Scientist: The target is a pyridoxamine 5-phosphate oxidase from Pseudomonadota, possibly just one domain of it: MITDEHLPALQGMFPSWITTVSNDGEPNTTVISQIWHVNDTEVALSFQFFNKTKKNISQNPFAFATITNPASFDAYTLELEYNRTESEGDLFDEMDMKLEAIASMSGMSGIFELRGADIYTVLSISKNNL

The starting design is an antibody Fv, with a heavy chain (HC) and a light chain (LC): VH: EVQLEQSGAELMKPGASVKISCKATGYPITQLSIEWIKQRPGHSLEWIGEINPYNGETYYNEKVKGKVTFTADASSNTAYMQLSSLTSEDSAVYYCARDHGALDYWGQGTTLTVSS VL: DIELTQSPATLSVTPGDSVSLSCRASQSIYNELHWYQQKSHESPRLLIKYATNRMSGIPSRFSGSGSGTDFTLSINSVETEDFGVYFCQQTMGLPETFGGGTKLDIK

Here is the predicted structure of the unmutated complex.
């Protein structure tokens, strides 16, 4: 599913955003700090704080995310399904370290703490036409 | 280390308001959400809601129907919960807790007694 | 609201026994289930987050398992310090909810 073409857009590009929808069709779009490649079919999202996105996922686990290759500006839309949250392990540790590294470079060291790595299954990837 | 220190026990009359504080030490309170939990004697834990201290966003349990207000002050590293229009049903121990995916640090609890 | 049903309500055991505490959710909460211990007159203490992840400083005799709707906290060879009440919590949906608790008593 995820190919080498997509990998540049999945290296923790900042910012990214996700759209979720309740069962009643009410959309919510929020900015996320990072989206990461996990494997051929999964990505990890970091949420800094609990919000309406989480409420929508409990009713409807499907979401859409927009990612952009920082060099080419090629943009992609991912259709996602929530799977699990990881709170330890190599992926979590790497995401936590990268979050703090980004914050430190921006003069914002210690302002945020990684709560968990939310793992989503990638159902489809489509390149956005501009 | 990380500690959450709550204000002391309160004895209140019906109809009054009370404000309970939760002071964080060992980390900046802006890092993670603070949740508030109610426990009546011999009962389970009840989620009251949460505050995002970075942007001030709050989420309340529908059951608290405007009884509760959360605030946070980054300069004092302290979160607050105000309860209004107190009744005997509000008599409980109230906890603040830090949300690191789950509630990894808890305050010592504040006992609120509302006497008739 | 997502309901969590804990069973049994009370469990009386002798130190050295092994026990399993059940928590069942009214809908799938994936792995967003956390376990707490509360001793008399104390604040709850987080034992396990995300169903299986034991917190630092928690003895290895505690383990969590399950996903979806059925979750188990296991204590292998109960010690006297383990007596108290155990709660599960879900964080999948709002409002967050806790189970009714399982009291672990000395026999």
């Amino acid at each position: 599913m995820i190919t080498d073409e997509h990998l540049p857009a999945l290296q923790g590009m900042f910012p990214s955003w996700i759209t979720t929808v309740s069962n009643d069709g009410e959309p919510n779009t929020t900015v996320i700090s990072q989206i990461w490649h996990v494997n051929d079919t999964e990505v990890a999202l970091s949420f800094q704080f609990f919000n309406k996105t989480k409420k929508n996922i409990s009713q409807n686990p499907f979401a859409f995310a927009t990612i952009t290759n920082p060099a080419s500006f090629d943009a992609y839309t991912l259709e996602l399904e929530y799977n699990r949250t990881e709170s330890e392990g190599d992926l979590f540790d790497e995401m936590d370290m990268k979050l703090e590294a980004i914050a430190s470079m921006s003069g914002m060291s210690g302002i945020f703490e990684l709560r968990g790595a939310d793992i989503y299954t990638v159902l489809s990837i489509s390149k956005n036409n501009l | 280390e990380v500690q959450l220190e709550q204000s002391g026990a309160e004895l209140m009359k019906p109809g009054a308001s009370v404000k309970i504080s939760c002071k964080a030490t060992g980390y900046p309170i802006t890092q993670l959400s603070i949740e508030w939990i109610k426990q009546r004697p011999g009962h389970s834990l009840e989620w009251i809601g949460e505050i995002n201290p970075y942007n001030g966003e709050t989420y309340y349990n529908e059951k608290v129907k405007g009884k509760v207000t959360f605030t946070a002050d980054a300069s004092s590293n302290t979160a607050y919960m105000q309860l209004s229009s107190l009744t005997s049903e509000d008599s409980a121990v109230y906890y603040c807790a830090r949300d690191h995916g789950a509630l990894d640090y808890w305050g010592q609890g504040t006992t609120l007694t509302v006497s008739s | 609201d997502i309901e969590l049903t804990q069973s049994p309500a009370t469990l009386s055991v002798t130190p050295g026994d092994s026990v399993s505490l059940s928590c069942r959710a009214s809908q799938s909460i994936y792995n967003e289930l956390h376990w707490y211990q509360q001793k008399s007159h104390e604040s709850p203490r987080l034992l396990i987050k995300y169903a299986t992840n034991r917190m630092s400083g928690i003895p290895s005799r505690f383990s969590g398992s399950g996903s979806g709707t059925d979750f188990t906290l296991s204590i292998n060879s109960v010690e006297t310090e383990d007596f108290g009440v155990y709660f599960c919590q879900q964080t999948m949906g709002l409002p967050e909810t806790f189970g009714g608790g399982t009291k672990l008593d000395i026999k």

How does it sit?

Colleague: Every structure and outcome here is computed, not measured. Numbering runs sequentially along each chain. The HC loops cover target F49, N51 and the stretch from G110 to R115. The LC lies along target Y82 to E88 and also reaches F50, K54, K55, I57 and S58.

Scientist: What does the swap LC Y30M do?

Colleague: Predicted affinity is much lower. In CDR-L1, the tyrosine rests against target Y82 and N83. The mutant has no reliable pose, so its contacts are unknown, but a flexible methionine may be a poor substitute for a flat ring here.

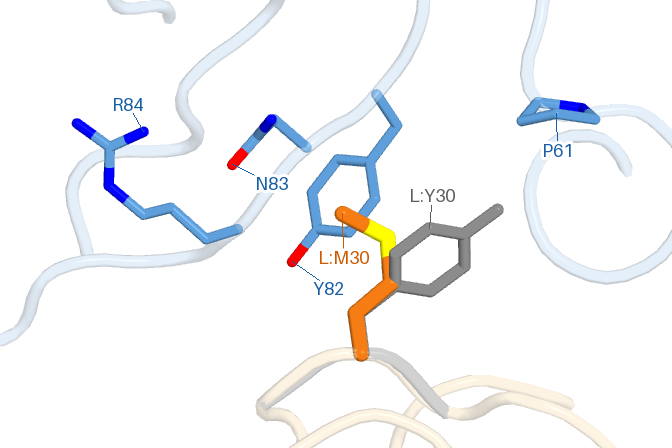
LC Y30M, laid onto the starting pose near target Y82 and N83, with the old side chain gray, the new one orange and target residues blue. Throughout, dashed lines are the polar contacts of just the one model drawn; the text follows the consensus of the predictions, so the two can differ.

Scientist: And HC Y54H with HC Y59T?

Colleague: That mutant is predicted to bind more weakly. Both tyrosines belong to CDR-H2, where Y54 lies against target I111 and F112, and Y59 against target N51. Smaller side chains might cover these surfaces less well, though the pose is uncertain and either swap could be responsible.

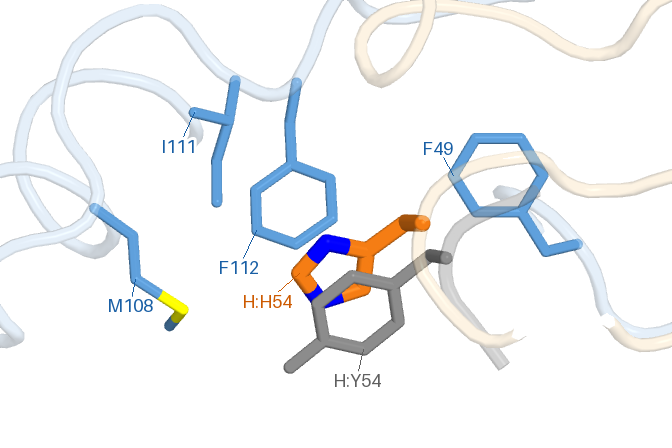
HC Y54H beside target F49, I111 and F112.

Scientist: How about HC D99G?

Colleague: The predicted effect is strongly negative. This CDR-H3 aspartate forms a salt bridge with target R115. No dependable pose emerges, but glycine cannot supply that charge and may also loosen the loop.

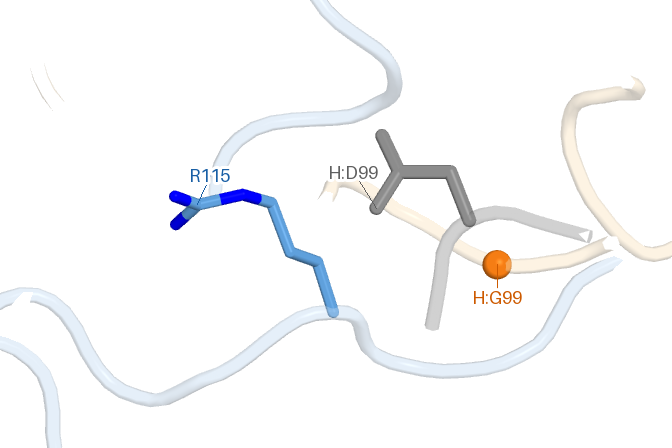
HC D99G beside target R115.

Scientist: Suppose we combine HC E50P and LC L94T.

Colleague: The pair is computed to be very unfavorable. HC E50, in CDR-H2, only grazes target F50, while LC L94, in CDR-L3, nestles against target F50 and K55. Threonine offers less nonpolar surface and proline could strain the backbone. Both are guesses, since the mutant's placement is unresolved.

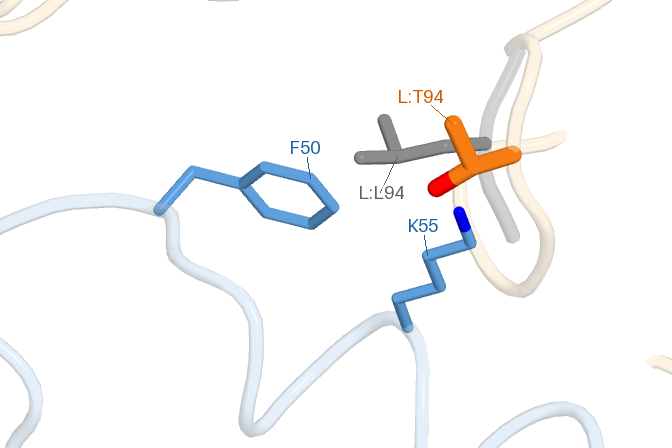
LC L94T, laid onto the starting pose near target F50 and K55.

Scientist: What about HC E50V with HC Y54A?

Colleague: Predicted binding is far weaker, with no trustworthy pose. Alanine removes the ring that meets target I111 and F112, a plausible cost, but valine removes a charge at the same time and their effects can't be separated.

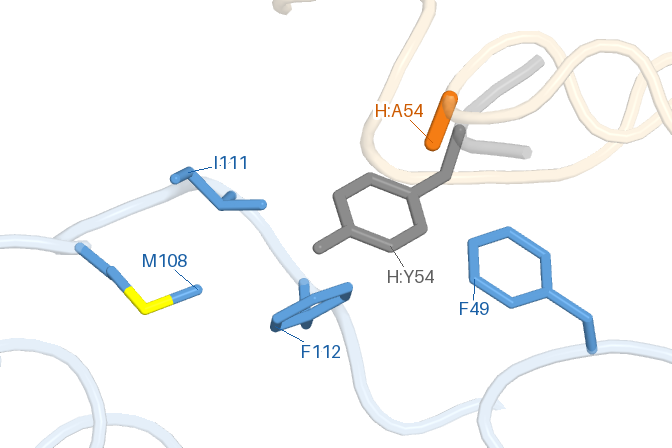
HC Y54A, laid onto the starting pose near target F49, I111 and F112.

Scientist: And HC E50W together with LC E32T?

Colleague: Predicted affinity falls a long way. LC E32, in CDR-L1, has a salt bridge to target K54 and hydrogen bonds to target Y82 and T85, though it also sits near the like charge of target D118. Threonine may be too short for those bonds, or tryptophan too bulky beside target F50. The pose is too doubtful to tell.

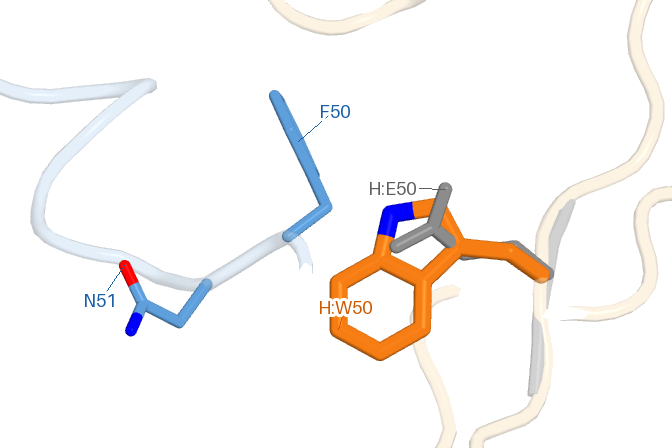
HC E50W, laid onto the starting pose near target F50 and N51.

Scientist: What happens with HC T30E?

Colleague: It is computed to be unfavorable. The CDR-H1 threonine just brushes target F49 and I111. The mutant's contacts can't be read with confidence, but a charge probably suits those nonpolar neighbors poorly.

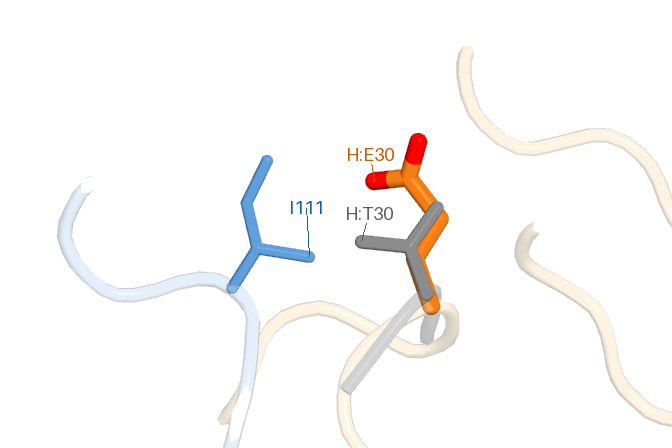
HC T30E beside target I111.

Scientist: How does HC T30I with LC E32N fare?

Colleague: It is predicted to bind much more tightly, and becomes the current lead. HC I30 now packs against target I111, a natural nonpolar match. LC N32 keeps the hydrogen bond to target Y82, gives up the links to K54 and T85, and no longer puts a negative charge near D118. Meanwhile HC Q31 loses its packing on target F112 and E113, and HC H100 its packing on target R115. The new nonpolar contact and relief of repulsion may outweigh those losses, but neither swap can be credited alone.

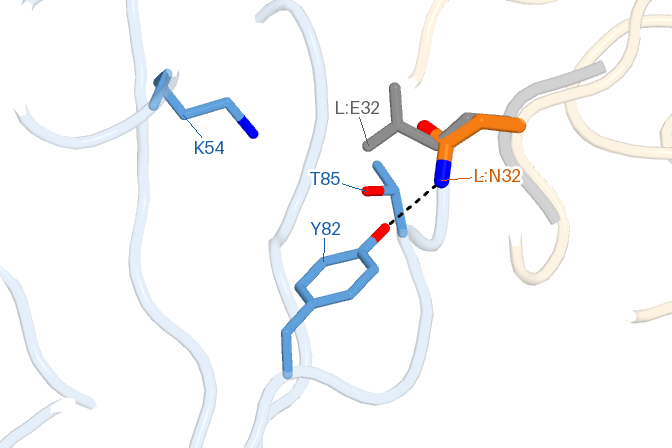
LC E32N beside target K54, Y82 and T85.

Scientist: Carrying both forward, what if we add HC E50K and LC Y30M?

Colleague: Predicted affinity is far lower than the current lead's. HC K50 makes fuller contact with target F50 but brings a positive charge near target R115. LC M30 holds on to target Y82 and loses N83. Repulsion may contribute, although the methionine swap was already very unfavorable by itself in the earlier prediction.

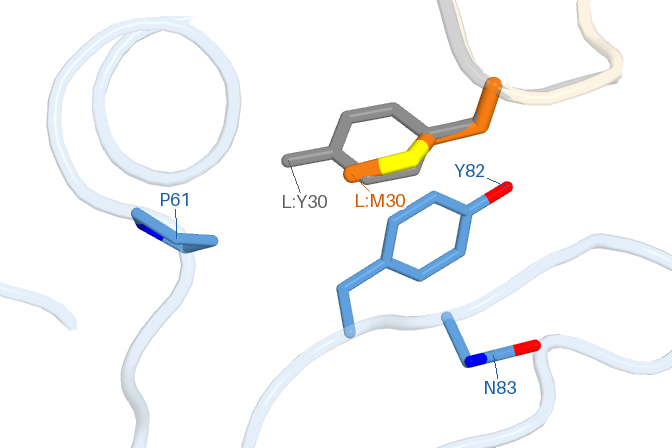
LC Y30M beside target P61, Y82 and N83.

Scientist: And HC Q31M with LC T91N?

Colleague: The predicted effect is about neutral, so the current lead stays. In CDR-H1, methionine keeps the backbone hydrogen bond to target Q48 and extends the packing from target I111 to F112 and E113. It loses glutamine's hydrogen bond to the target G110 backbone, and HC Y54 loses contact with target F112. In CDR-L3, LC T91 has no steady target contact, and asparagine merely skims target R115. Gains and losses may cancel.

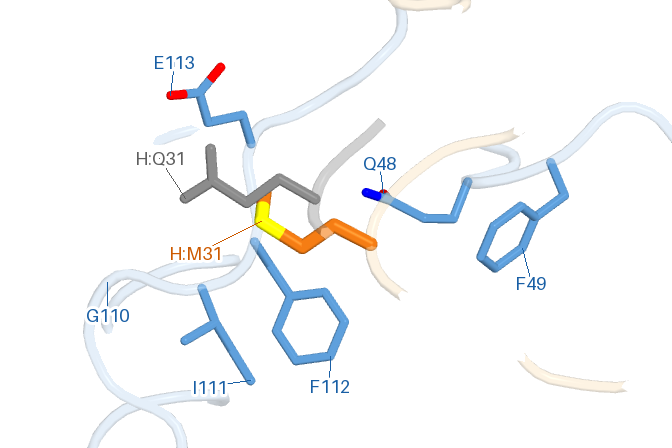
HC Q31M beside target Q48 and G110 to E113.

Scientist: What does LC Y30V do?

Colleague: The mutant is predicted to bind more weakly. Valine still meets target Y82 but trades N83 for R84, while neighboring LC N31 loses its own packing on target R84. Together with the methionine result, this suggests that a nonpolar side chain isn't enough and the tyrosine's shape matters.

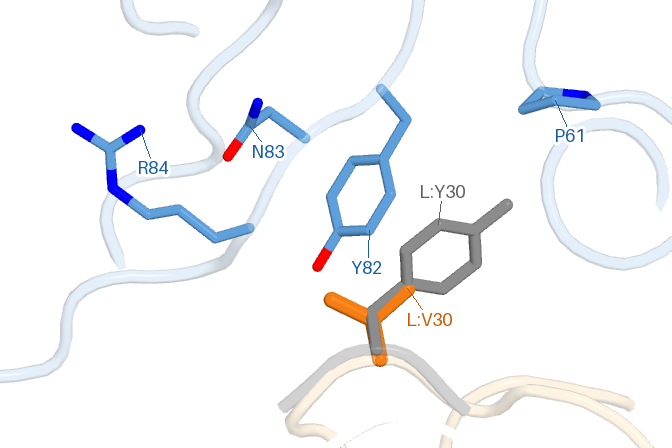
LC Y30V beside target Y82, N83 and R84.

Scientist: How about LC N32F?

Colleague: The predicted effect is large and negative. Phenylalanine cannot make asparagine's hydrogen bond to target Y82, and its ring may crowd this polar spot. That is an inference, as the mutant doesn't settle into a clear pose.

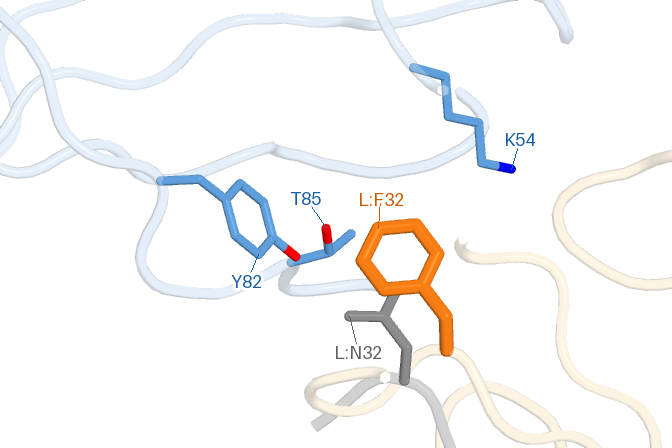
LC N32F beside target K54, Y82 and T85.

Scientist: And HC G101I?

Colleague: Predicted affinity is lower. The CDR-H3 glycine hardly reaches target R115, whereas isoleucine presses against target S87, F92 and R115. LC T91 also gains a backbone hydrogen bond to target K54. These added contacts don't explain the decline. Perhaps the loop needs glycine's backbone freedom.

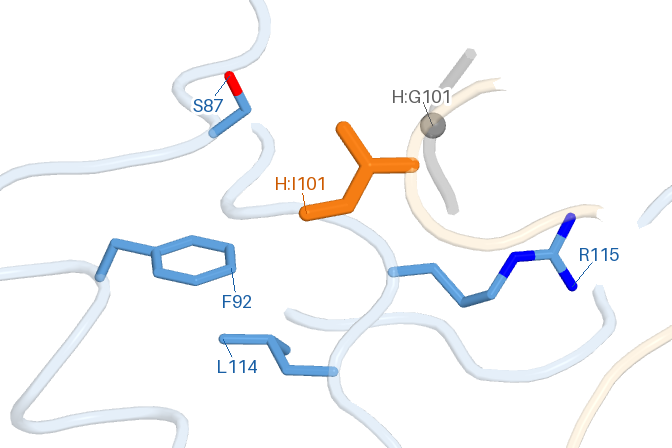
HC G101I beside target S87, F92 and R115.

Scientist: What about LC M92F?

Colleague: That swap is computed to be favorable, and the mutant becomes the current lead. The CDR-L3 methionine lies against target I57 and Y82. Phenylalanine keeps both and adds target S58, which methionine touched in the starting design. A broad, rigid ring probably fills this largely nonpolar patch better.

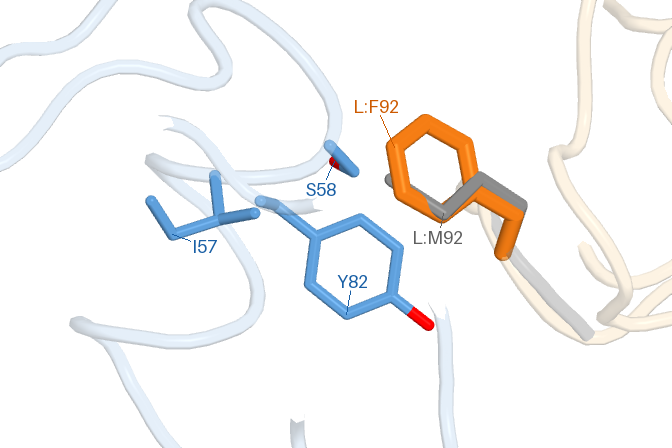
LC M92F beside target I57, S58 and Y82.

Scientist: Which design comes out best overall?

Colleague: The one carrying HC T30I, LC E32N and LC M92F. Its modelled interface is confident, and its predicted affinity is much higher than the starting design's.

Its sequences are: VH: EVQLEQSGAELMKPGASVKISCKATGYPIIQLSIEWIKQRPGHSLEWIGEINPYNGETYYNEKVKGKVTFTADASSNTAYMQLSSLTSEDSAVYYCARDHGALDYWGQGTTLTVSS VL: DIELTQSPATLSVTPGDSVSLSCRASQSIYNNLHWYQQKSHESPRLLIKYATNRMSGIPSRFSGSGSGTDFTLSINSVETEDFGVYFCQQTFGLPETFGGGTKLDIK

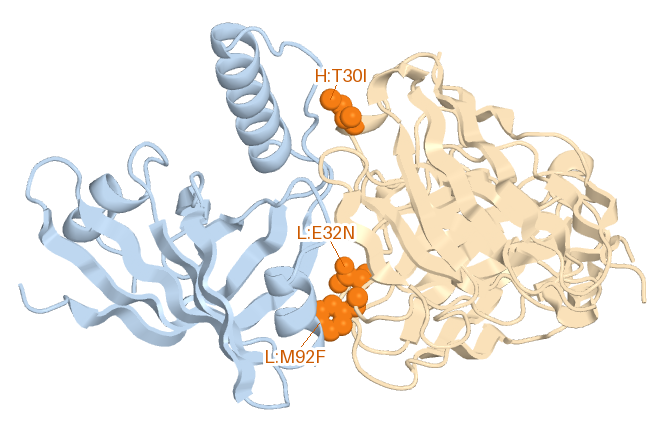
The whole final complex, with the target pale blue, the binder pale orange and side chains that differ from the start as orange spheres.

Scientist: So what does this target want from a binder?

Colleague: The predictions favor aromatic side chains around target Y82, with tyrosine at LC 30 and phenylalanine at LC 92, which also covers target I57 and S58. They favor aspartate at HC 99 opposite target R115, and glycine at HC 101. They also favor, as a pair, nonpolar isoleucine at HC 30 against target I111 and neutral asparagine at LC 32 hydrogen bonding to target Y82.

HC Y54, HC Y59 and LC L94 cover target F49, F50 and F112 in the final model. They and HC E50 seem worth keeping, though each was changed only alongside another swap. The predictions argue against methionine or valine at LC 30, glutamate at HC 30, phenylalanine at LC 32, losing the HC 99 aspartate, and isoleucine at HC 101, even though it adds contacts.